Q: The target is a gene transfer agent family protein from Sphingomonadaceae, and the binder is a nanobody.

Target sequence: MNPLRGEVPLVLGEGDAAIRLTLKLGINALCAAEQMTGKKSRAILDDMEDPRDGPSLDTIRVLVWAGLREHHPEYHLIQVGELIEEFRVPIFNRAILDGLASSFGTAEDRKSPNPRKAKPRKKTGTG

Starting nanobody: QVQLVESGGGLVQAGGSLRLSCAASGFTVGRAPTYWYRQAPGKEREWVAAIRIFSGKTEYADSVKGRFTISRDNAKNTVYLQMNSLKPEDTAVYYCYVKDYEEYWGQGTQVTVSA

This is the structural model for those sequences.
């Protein structure tokens, strides 16, 4: 798993029996999600961040599926749905948000972290 | 574990301003959506404002739009609610809220706006 490449862990279960997956929600994942849903990426992300209702199950499942395509192409939409049923939605939501932030940053990541003025600070992605 | 601590509430005259703060620990603001809610006596808790992670876009309930501003400071791990042009109907307990693995609420801070 390489955070500089936008990769984040998705760990399901505990101990030696845990399923350990690598999620990557970059441009190719978002394009796959657009193709699968017929929606533009902005609409998918708006649903993921809906301040009142939260994401639909379809959005969660599609983004997990899309994010697994590079490292775990054997997981199709039905298999992802079964994982979500078994291991609970919040684990997948956290991984999705981390993956998006790792690949694209957040609005605050693109600002100077601390303009103390002694000297300019370089801005880098977080992850 | 996530903890949210609000501060900055108090008594203010109508037309005045207050800035609420929500200091977070166990959670990085800017990596999950963060919200302000309020609950007036005898009423249901209502959504007030939200700030999105990726665009930084802010959204507001119609009743506060143009008067309230949500923001965040990642260096201080804090979310703010700037409340201007306060009205008596803004009197409520204001709560910071995060939905991540679970729902996390702060303890609330009282805002009282006198006529």
């Amino acid at each position: 798993m390489n955070p500089l490449r936008g990769e984040v862990p998705l760990v399901l279960g505990e101990g030696d029996a845990a399923i350990r997956l690598t999620l990557k929600l970059g441009i190719n994942a978002l394009c796959a999600a657009e193709q699968m849903t017929g929606k533009k990426s902005r609409a998918i992300l708006d649903d993921m961040e809906d301040p009142r209702d939260g994401p639909s199950l379809d959005t969660i499942r599609v983004l997990v599926w899309a994010g697994l395509r590079e490292h775990h192409p054997e997981y199709h939409l039905i298999q992802v749905g079964e994982l979500i049923e078994e291991f609970r939605v919040p684990i997948f939501n956290r991984a999705i948000l981390d993956g998006l932030a790792s690949s694209f940053g957040t609005a605050e990541d693109r600002k100077s972290p601390n303009p103390r003025k002694a000297k300019p600070r370089k801005k880098t992605g977080t992850g | 574990q996530v903890q949210l601590v609000e501060s900055g509430g108090g008594l203010v005259q109508a037309g005045g301003s207050l800035r609420l703060s929500c200091a977070a620990s166990g959670f990085t603001v800017g990596r999950a959506p963060t919200y302000w809610y309020r609950q007036a006596p005898g009423k249901e808790r209502e959504w007030v404002a939200a700030i999105r992670i990726f665009s930084g876009k802010t959204e507001y309930a119609d009743s506060v739009k143009g008067r309230f501003t949500i923001s965040r400071d990642n260096a201080k791990n804090t979310v703010y609610l700037q409340m201007n042009s306060l009205k008596p109907e803004d009197t409520a307990v204001y709560y910071c809220y995060v939905k991540d693995y679970e729902e996390y609420w702060g303890q609330g801070t009282q805002v009282t706006v006198s006529a």

How does this design sit on the target?

A: Structures and outcomes here are computed rather than measured, with each effect drawn from comparing the scores of predicted interfaces. Numbering runs sequentially along each chain, without an antibody scheme.

CDR2 is central. Its Ile53 and Phe54 lie against target Glu49, Leu97 and Thr106, with Phe54 also reaching Leu100 and Ala101, and binder Arg52 forms a salt bridge with target Asp46. To one side, binder Tyr35 and Ala50 meet target Pro51. In CDR3, Asp100 and Tyr101 engage target Arg94. Each variant is compared with its parent, the best design so far.

Q: What do R52N, I53L and F54L do together?

A: They leave the score about level, so the parent stays. Binder Asn52 gives up the salt bridge to target Asp46, while the two leucines cover much the same nonpolar patch as before. An aromatic ring at position 54 appears dispensable.

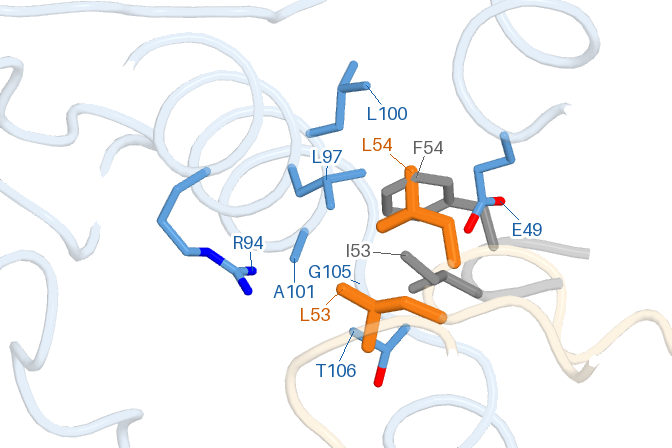
I53L and F54L are shown with old side chains in gray, new ones in orange, and target residues including Glu49, Leu97 and Leu100 in blue. The close-ups each come from a single predicted structure, whose polar contacts are dashed; the text follows the consensus of the predictions, so the two can differ.

Q: And I53L and F54L with K99Q?

A: This variant is superior by the score and becomes the parent. Binder Gln99 rests against target Pro90, where lysine had no lasting contact. Binder Arg31 also gains a salt bridge to target Asp109, and binder Pro33 meets target Leu97. The advantage over the previous variant could come from Gln99, from keeping binder Arg52, or from both.

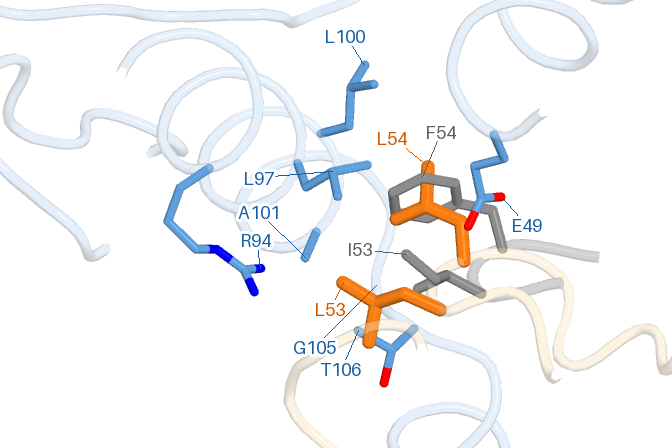
I53L and F54L appear beside target Glu49, Leu97, Ala101 and Thr106.

Q: How does L54K with Y101E fare?

A: It is computed to be strongly unfavorable, and no reliable pose emerges. In the parent, Leu54 sits against target Leu100 and Ala101, and Tyr101 hydrogen-bonds to target Asp98. A charge in that nonpolar patch, or one acid beside another, could each be costly.

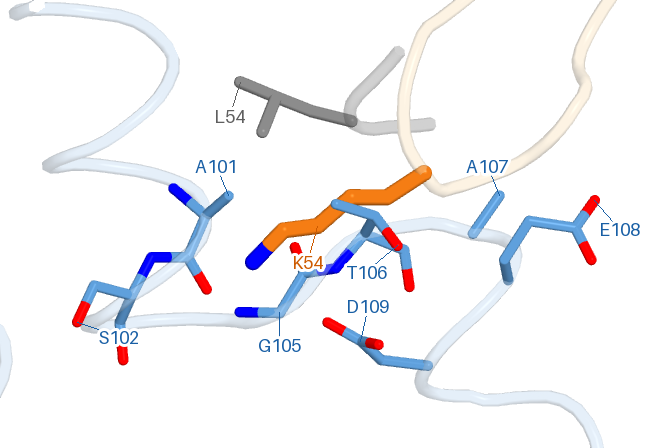
L54K, laid onto the parent's pose, is shown near target Ala101, Thr106 and Ala107.

Q: What about L54K with R52H?

A: This pair is far inferior by the score, and its placement on the target is uncertain. It replaces both the arginine that pairs with target Asp46 and the leucine in the nonpolar patch. Binder Lys54 is the shared suspect in these two variants, though it is never tested alone.

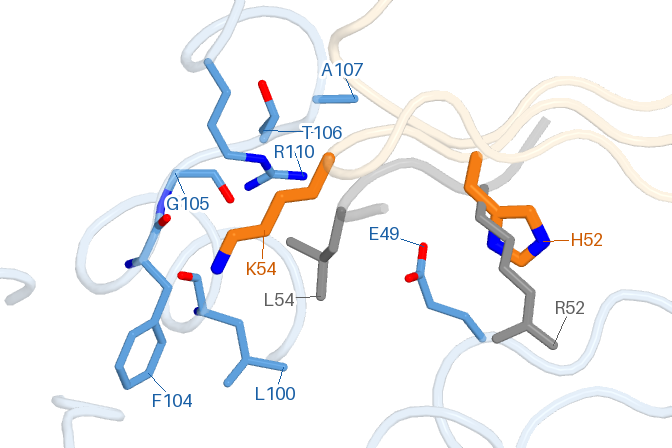
R52H and L54K, laid onto the parent's pose, are shown with target Glu49, Leu100 and Phe104.

Q: What happens with P33N and R52L?

A: The result is expected to be a much stronger binder, and both mutations are carried forward. Binder Leu52 gives up the salt bridge to target Asp46 and lies against target Glu49 and Pro51, while binder Asn33 only grazes target Leu97, where proline had packed. Nearby, binder Trp47 gains a hydrogen bond to the target Pro51 backbone, and binder Ser55 gains one to target Glu49. Leucine plausibly suits the nonpolar proline ring, but removing the binder's own proline may also let the loops settle differently.

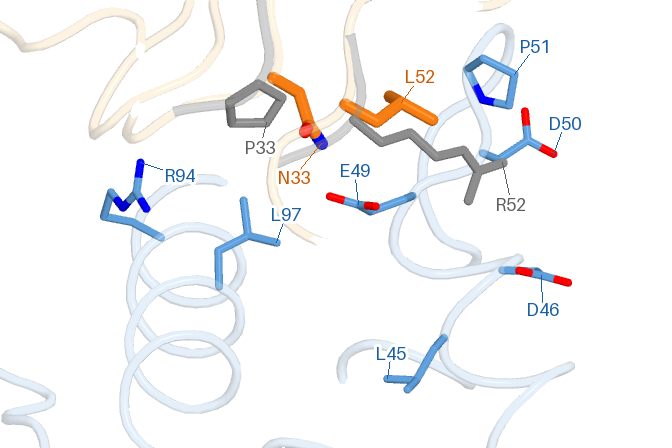
P33N and R52L are shown among target Asp46, Glu49, Pro51 and Leu97.

Q: How do K57D and Q99W compare with that parent?

A: They are computed to be highly unfavorable. Binder Trp99 lies against target Val89 and Asn93, but lacks glutamine's hydrogen bond to Asn93 and its contact with Pro90. Binder Asp57 makes no steady contact, and may be repelled by target Asp46, which the lysine just reached.

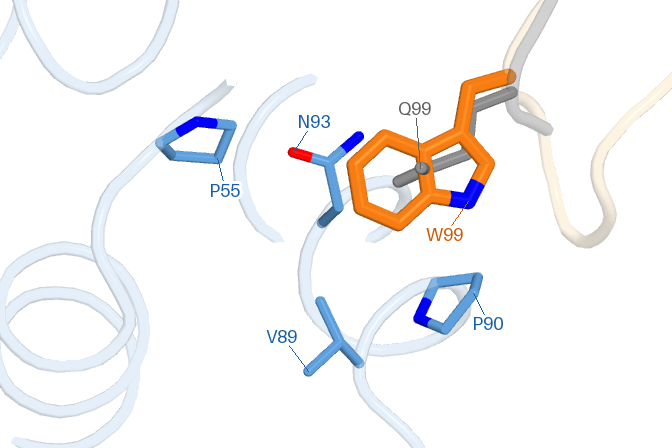
Q99W is shown with target Val89, Pro90 and Asn93.

Q: What of L53V, S55W and Q99F?

A: A much weaker binder is expected, with no dependable pose to inspect. The new side chains cannot reproduce the parent's hydrogen bonds from Ser55 to target Glu49 and from Gln99 to target Asn93. That loss or the added bulk may matter, and the valine cannot be judged separately.

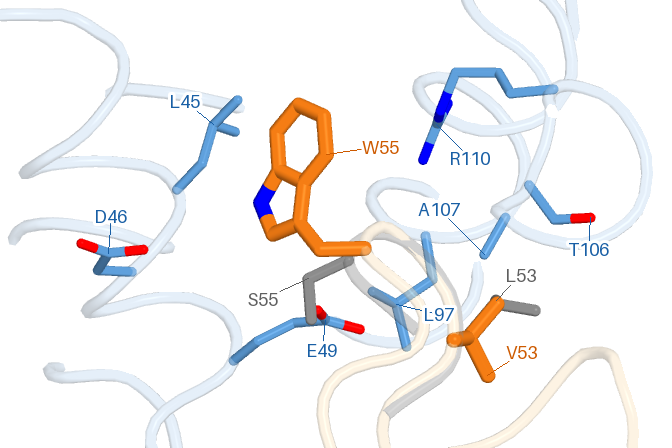
L53V and S55W are drawn with target Glu49, Leu97 and Arg110.

Q: Suppose the mutations are L53Q and S55G?

A: By the score, that variant is far inferior. Binder Gln53 keeps the backbone hydrogen bonds and adds a bond to target Arg94, but no longer packs against target Thr106. Binder Gly55 loses both of serine's bonds to target Glu49, and binder Trp47 and Ala50 each lose a contact with target Pro51. One new polar contact apparently cannot make up for these losses.

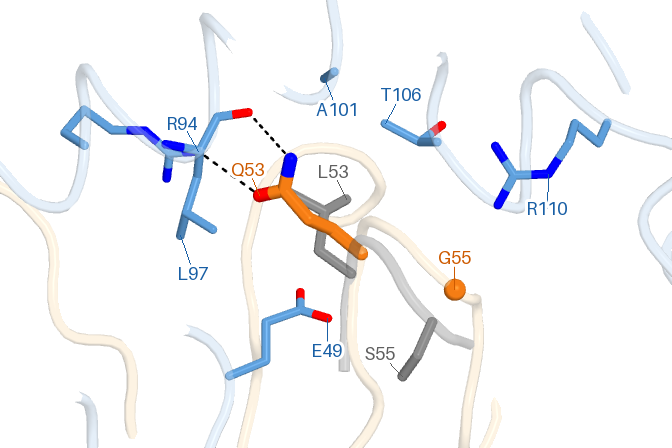
L53Q and S55G appear with target Glu49, Arg94 and Thr106.

Q: What do L52Y and K57Y give?

A: They are computed to be very unfavorable, leaving the pose unresolved. Binder Leu52 fits against target Glu49 and Pro51 in the parent, so tyrosine may be too large there, but no contacts are available to confirm this.

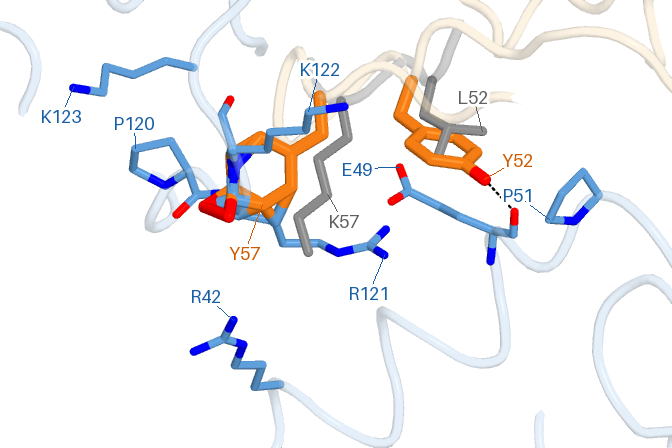
L52Y and K57Y are drawn with target Arg42, Glu49 and Pro51.

Q: And D100Y with E102G, in CDR3?

A: The score is essentially unchanged, and neither is kept. Binder Tyr100 replaces a salt bridge to target Arg94 with packing against the same residue, which may be an even trade. Binder position 102 only brushes the target before and after.

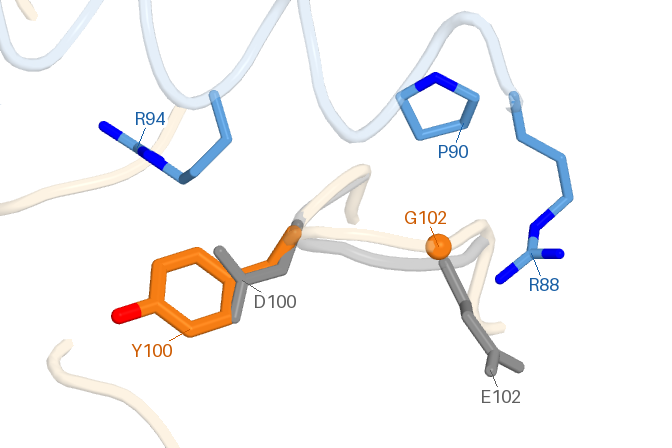
D100Y and E102G are shown beside target Arg88, Pro90 and Arg94.

Q: How does R31E with S55N turn out?

A: It is inferior by the score. Binder Glu31 retains the backbone hydrogen bond to target Arg94 and adds contact with target Lys122, while binder Asn55 retains both bonds to target Glu49. The contacts do not explain the decline.

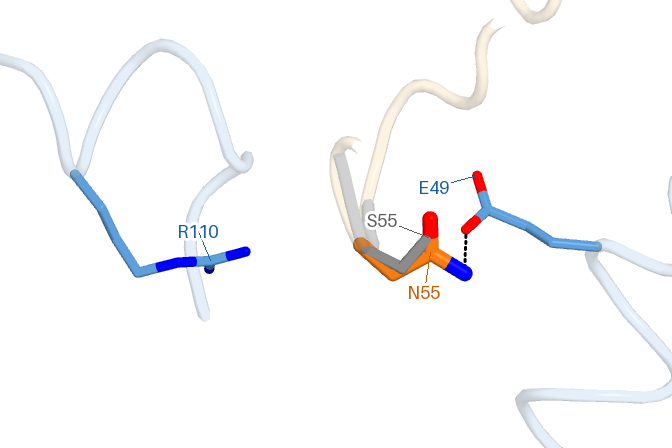
S55N is shown with target Glu49 and Arg110.

Q: What follows from L53W and D100S?

A: This variant is expected to be a far weaker binder. Binder Trp53 spreads over target Leu97, Ala101 and Thr106, but loses the backbone hydrogen bonds to target Glu49 and Ala107, and neighboring Leu54 loses its own to Glu49. Binder Ser100 scarcely reaches target Arg94, so that salt bridge goes unreplaced. A displaced CDR2 backbone or the loosened CDR3 could be responsible.

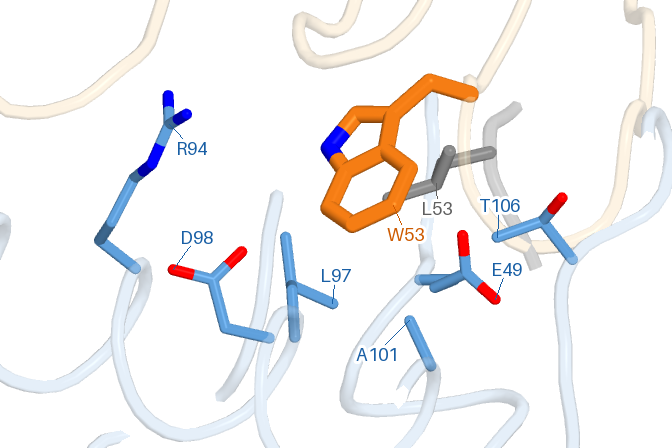
L53W appears among target Glu49, Leu97, Ala101 and Thr106.

Q: What about Y35K, Q99T and Y101I?

A: Together they are computed to be about neutral, so the parent stands. Binder Lys35 exchanges packing against target Pro51 for a hydrogen bond to its backbone. Binder Thr99 loses the bond to target Asn93, while Ile101 adds contact with target Ile91. Gains and losses may cancel.

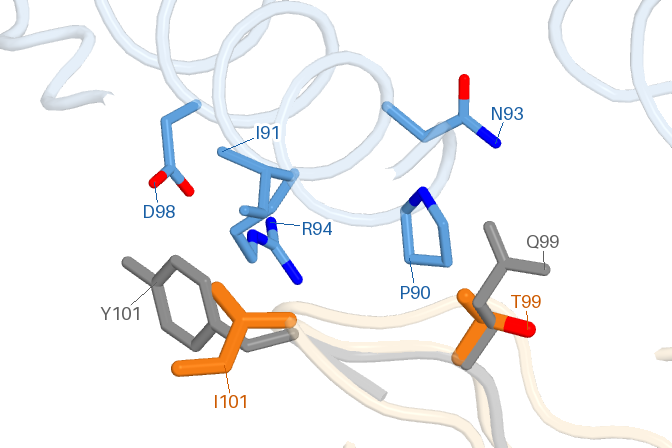
Q99T and Y101I are shown with target Pro90, Ile91, Asn93 and Arg94.

Q: How do A50Y and L53N fare?

A: They are computed to be unfavorable, and the nanobody shifts on the target. Binder Asn53 touches target Glu49 and Leu97 but loses both backbone hydrogen bonds. Binder Tyr50 still meets target Pro51, whereas Trp47 lets go of it. Either the bulk at position 50 or the polarity at 53 might drive the shift.

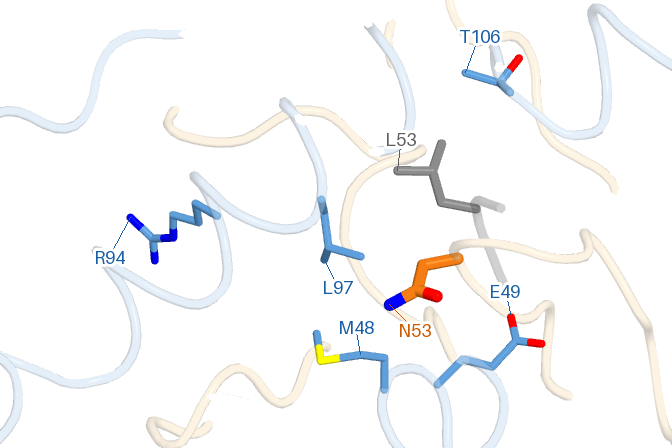
L53N is drawn near target Glu49, Leu97 and Thr106.

Q: What is the effect of A32T with E103D?

A: The pair is superior by the score and joins the parent. Binder Thr32 only skims target Arg94, as alanine did, and binder Asp103 comes just within reach of target Pro90. Such faint contacts leave the gain unexplained.

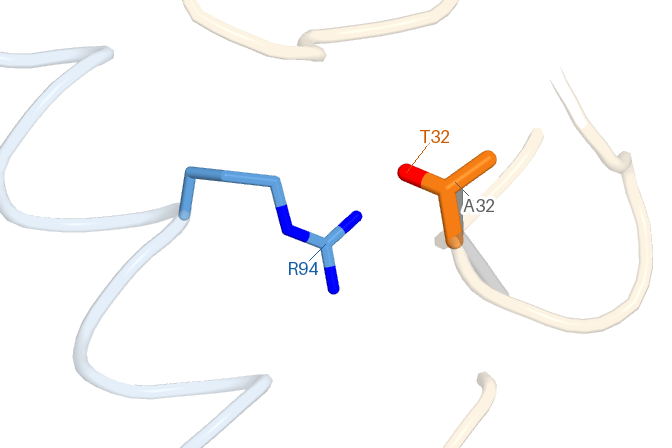
A32T is shown beside target Arg94.

Q: And L53V combined with D100Y?

A: A stronger binder is expected, and this becomes the parent. Binder Val53 drops the packing against target Thr106 but keeps the backbone bonds to target Glu49 and Ala107. Binder Tyr100 lies against target Arg94 in place of the salt bridge. Binder Thr32 and Asn33 now hydrogen-bond to target Arg94 and Glu49 respectively, and binder Lys57 pairs with target Asp46, though binder Glu102 loses its salt bridge to target Arg88.

Each mutation appeared earlier, with other partners and another parent, in a variant that brought no gain. Their value may depend on that context, and neither can take sole credit.

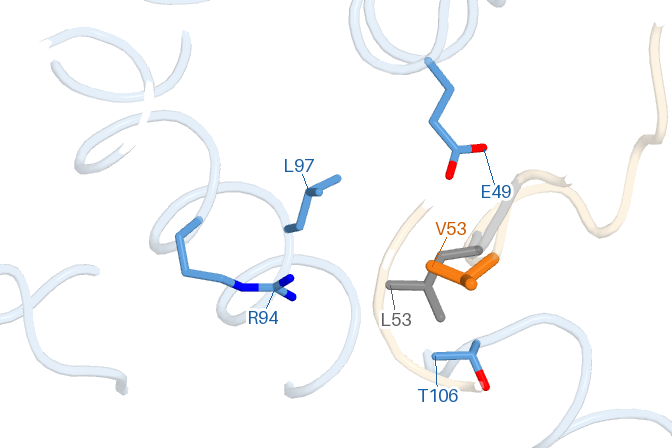
L53V appears with target Glu49, Arg94, Leu97 and Thr106.

Q: What do R31N and T32D do?

A: They are computed to be strongly unfavorable. Binder Asp32 forms a salt bridge with target Arg94, and Asn31 keeps the backbone bond to it. However, the links from binder Asn33 to target Glu49 and from binder Lys57 to target Asp46 disappear. A more negative CDR1 may be a poor match for a site with several acidic residues, which would also fit the variant carrying R31E.

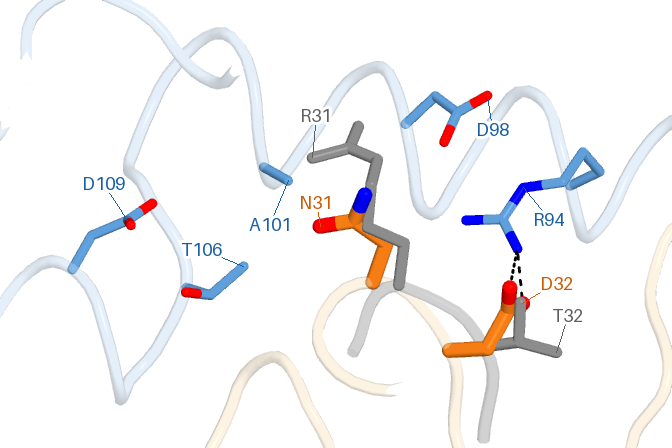
R31N and T32D are shown with target Arg94, Asp98 and Asp109.

Q: How about V53Y with E102Q?

A: The variant ties roughly with the parent, which is retained. Binder Tyr53 gains packing against target Leu97, Ala101 and Thr106 and keeps the backbone bond to Glu49, but loses the one to Ala107. The hydrogen bonds from binder Thr32 and Asn33 also go, and Gln102 remains peripheral. Extra packing seems to offset the lost bonds.

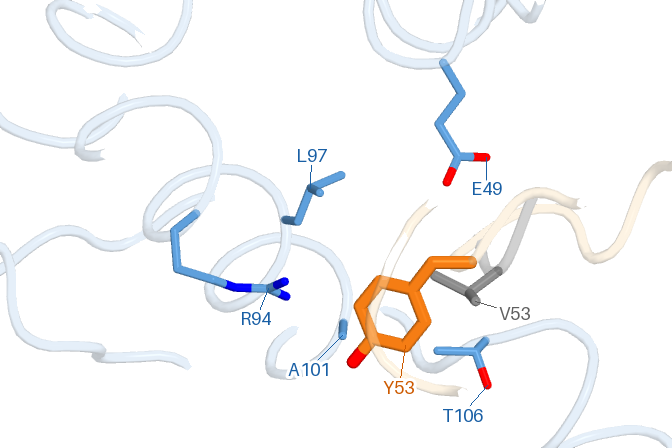
V53Y is drawn among target Glu49, Leu97, Ala101 and Thr106.

Q: Which design is best overall?

A: It is the one carrying A32T, P33N, R52L, I53V, F54L, K99Q, D100Y and E103D relative to the start. It is far superior to the starting design by the score, and its interface is predicted with confidence.

Its sequence is: QVQLVESGGGLVQAGGSLRLSCAASGFTVGRTNTYWYRQAPGKEREWVAAILVLSGKTEYADSVKGRFTISRDNAKNTVYLQMNSLKPEDTAVYYCYVQYYEDYWGQGTQVTVSA

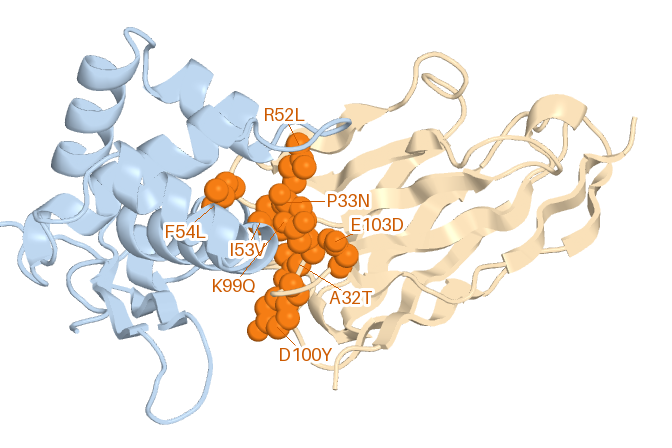
The whole final complex is shown with the target in pale blue, the binder in pale orange, and side chains that differ from the start as orange spheres.

Q: What does this target want from a binder?

A: The predictions favor a CDR2 whose backbone at positions 53 to 55 hydrogen-bonds to target Glu49, with moderately sized nonpolar side chains around it. Binder Leu52 joins Tyr35, Trp47 and Ala50 around target Pro51, and binder Leu54 covers target Leu97, Leu100 and Ala101. The best design has valine at binder position 53, though leucine and tyrosine are also accommodated, and small polar Ser55 and Asn33 add bonds to target Glu49.

On the target helix running from Pro90, they favor binder Gln99 against Pro90 and Asn93, with binder Thr32, Tyr100 and Tyr101 around Arg94, although CDR3 tolerates some alternatives. Binder Lys57 and Arg72 supply positive partners for target Asp46 and Glu108.

The predictions disfavor variants with lysine at binder position 54, an amide at 53, acids at 31, 32 or 57, or large aromatics at 50, 52, 55 or 99. Each of those comes with other mutations, so they are cautions about combinations more than rules for single residues.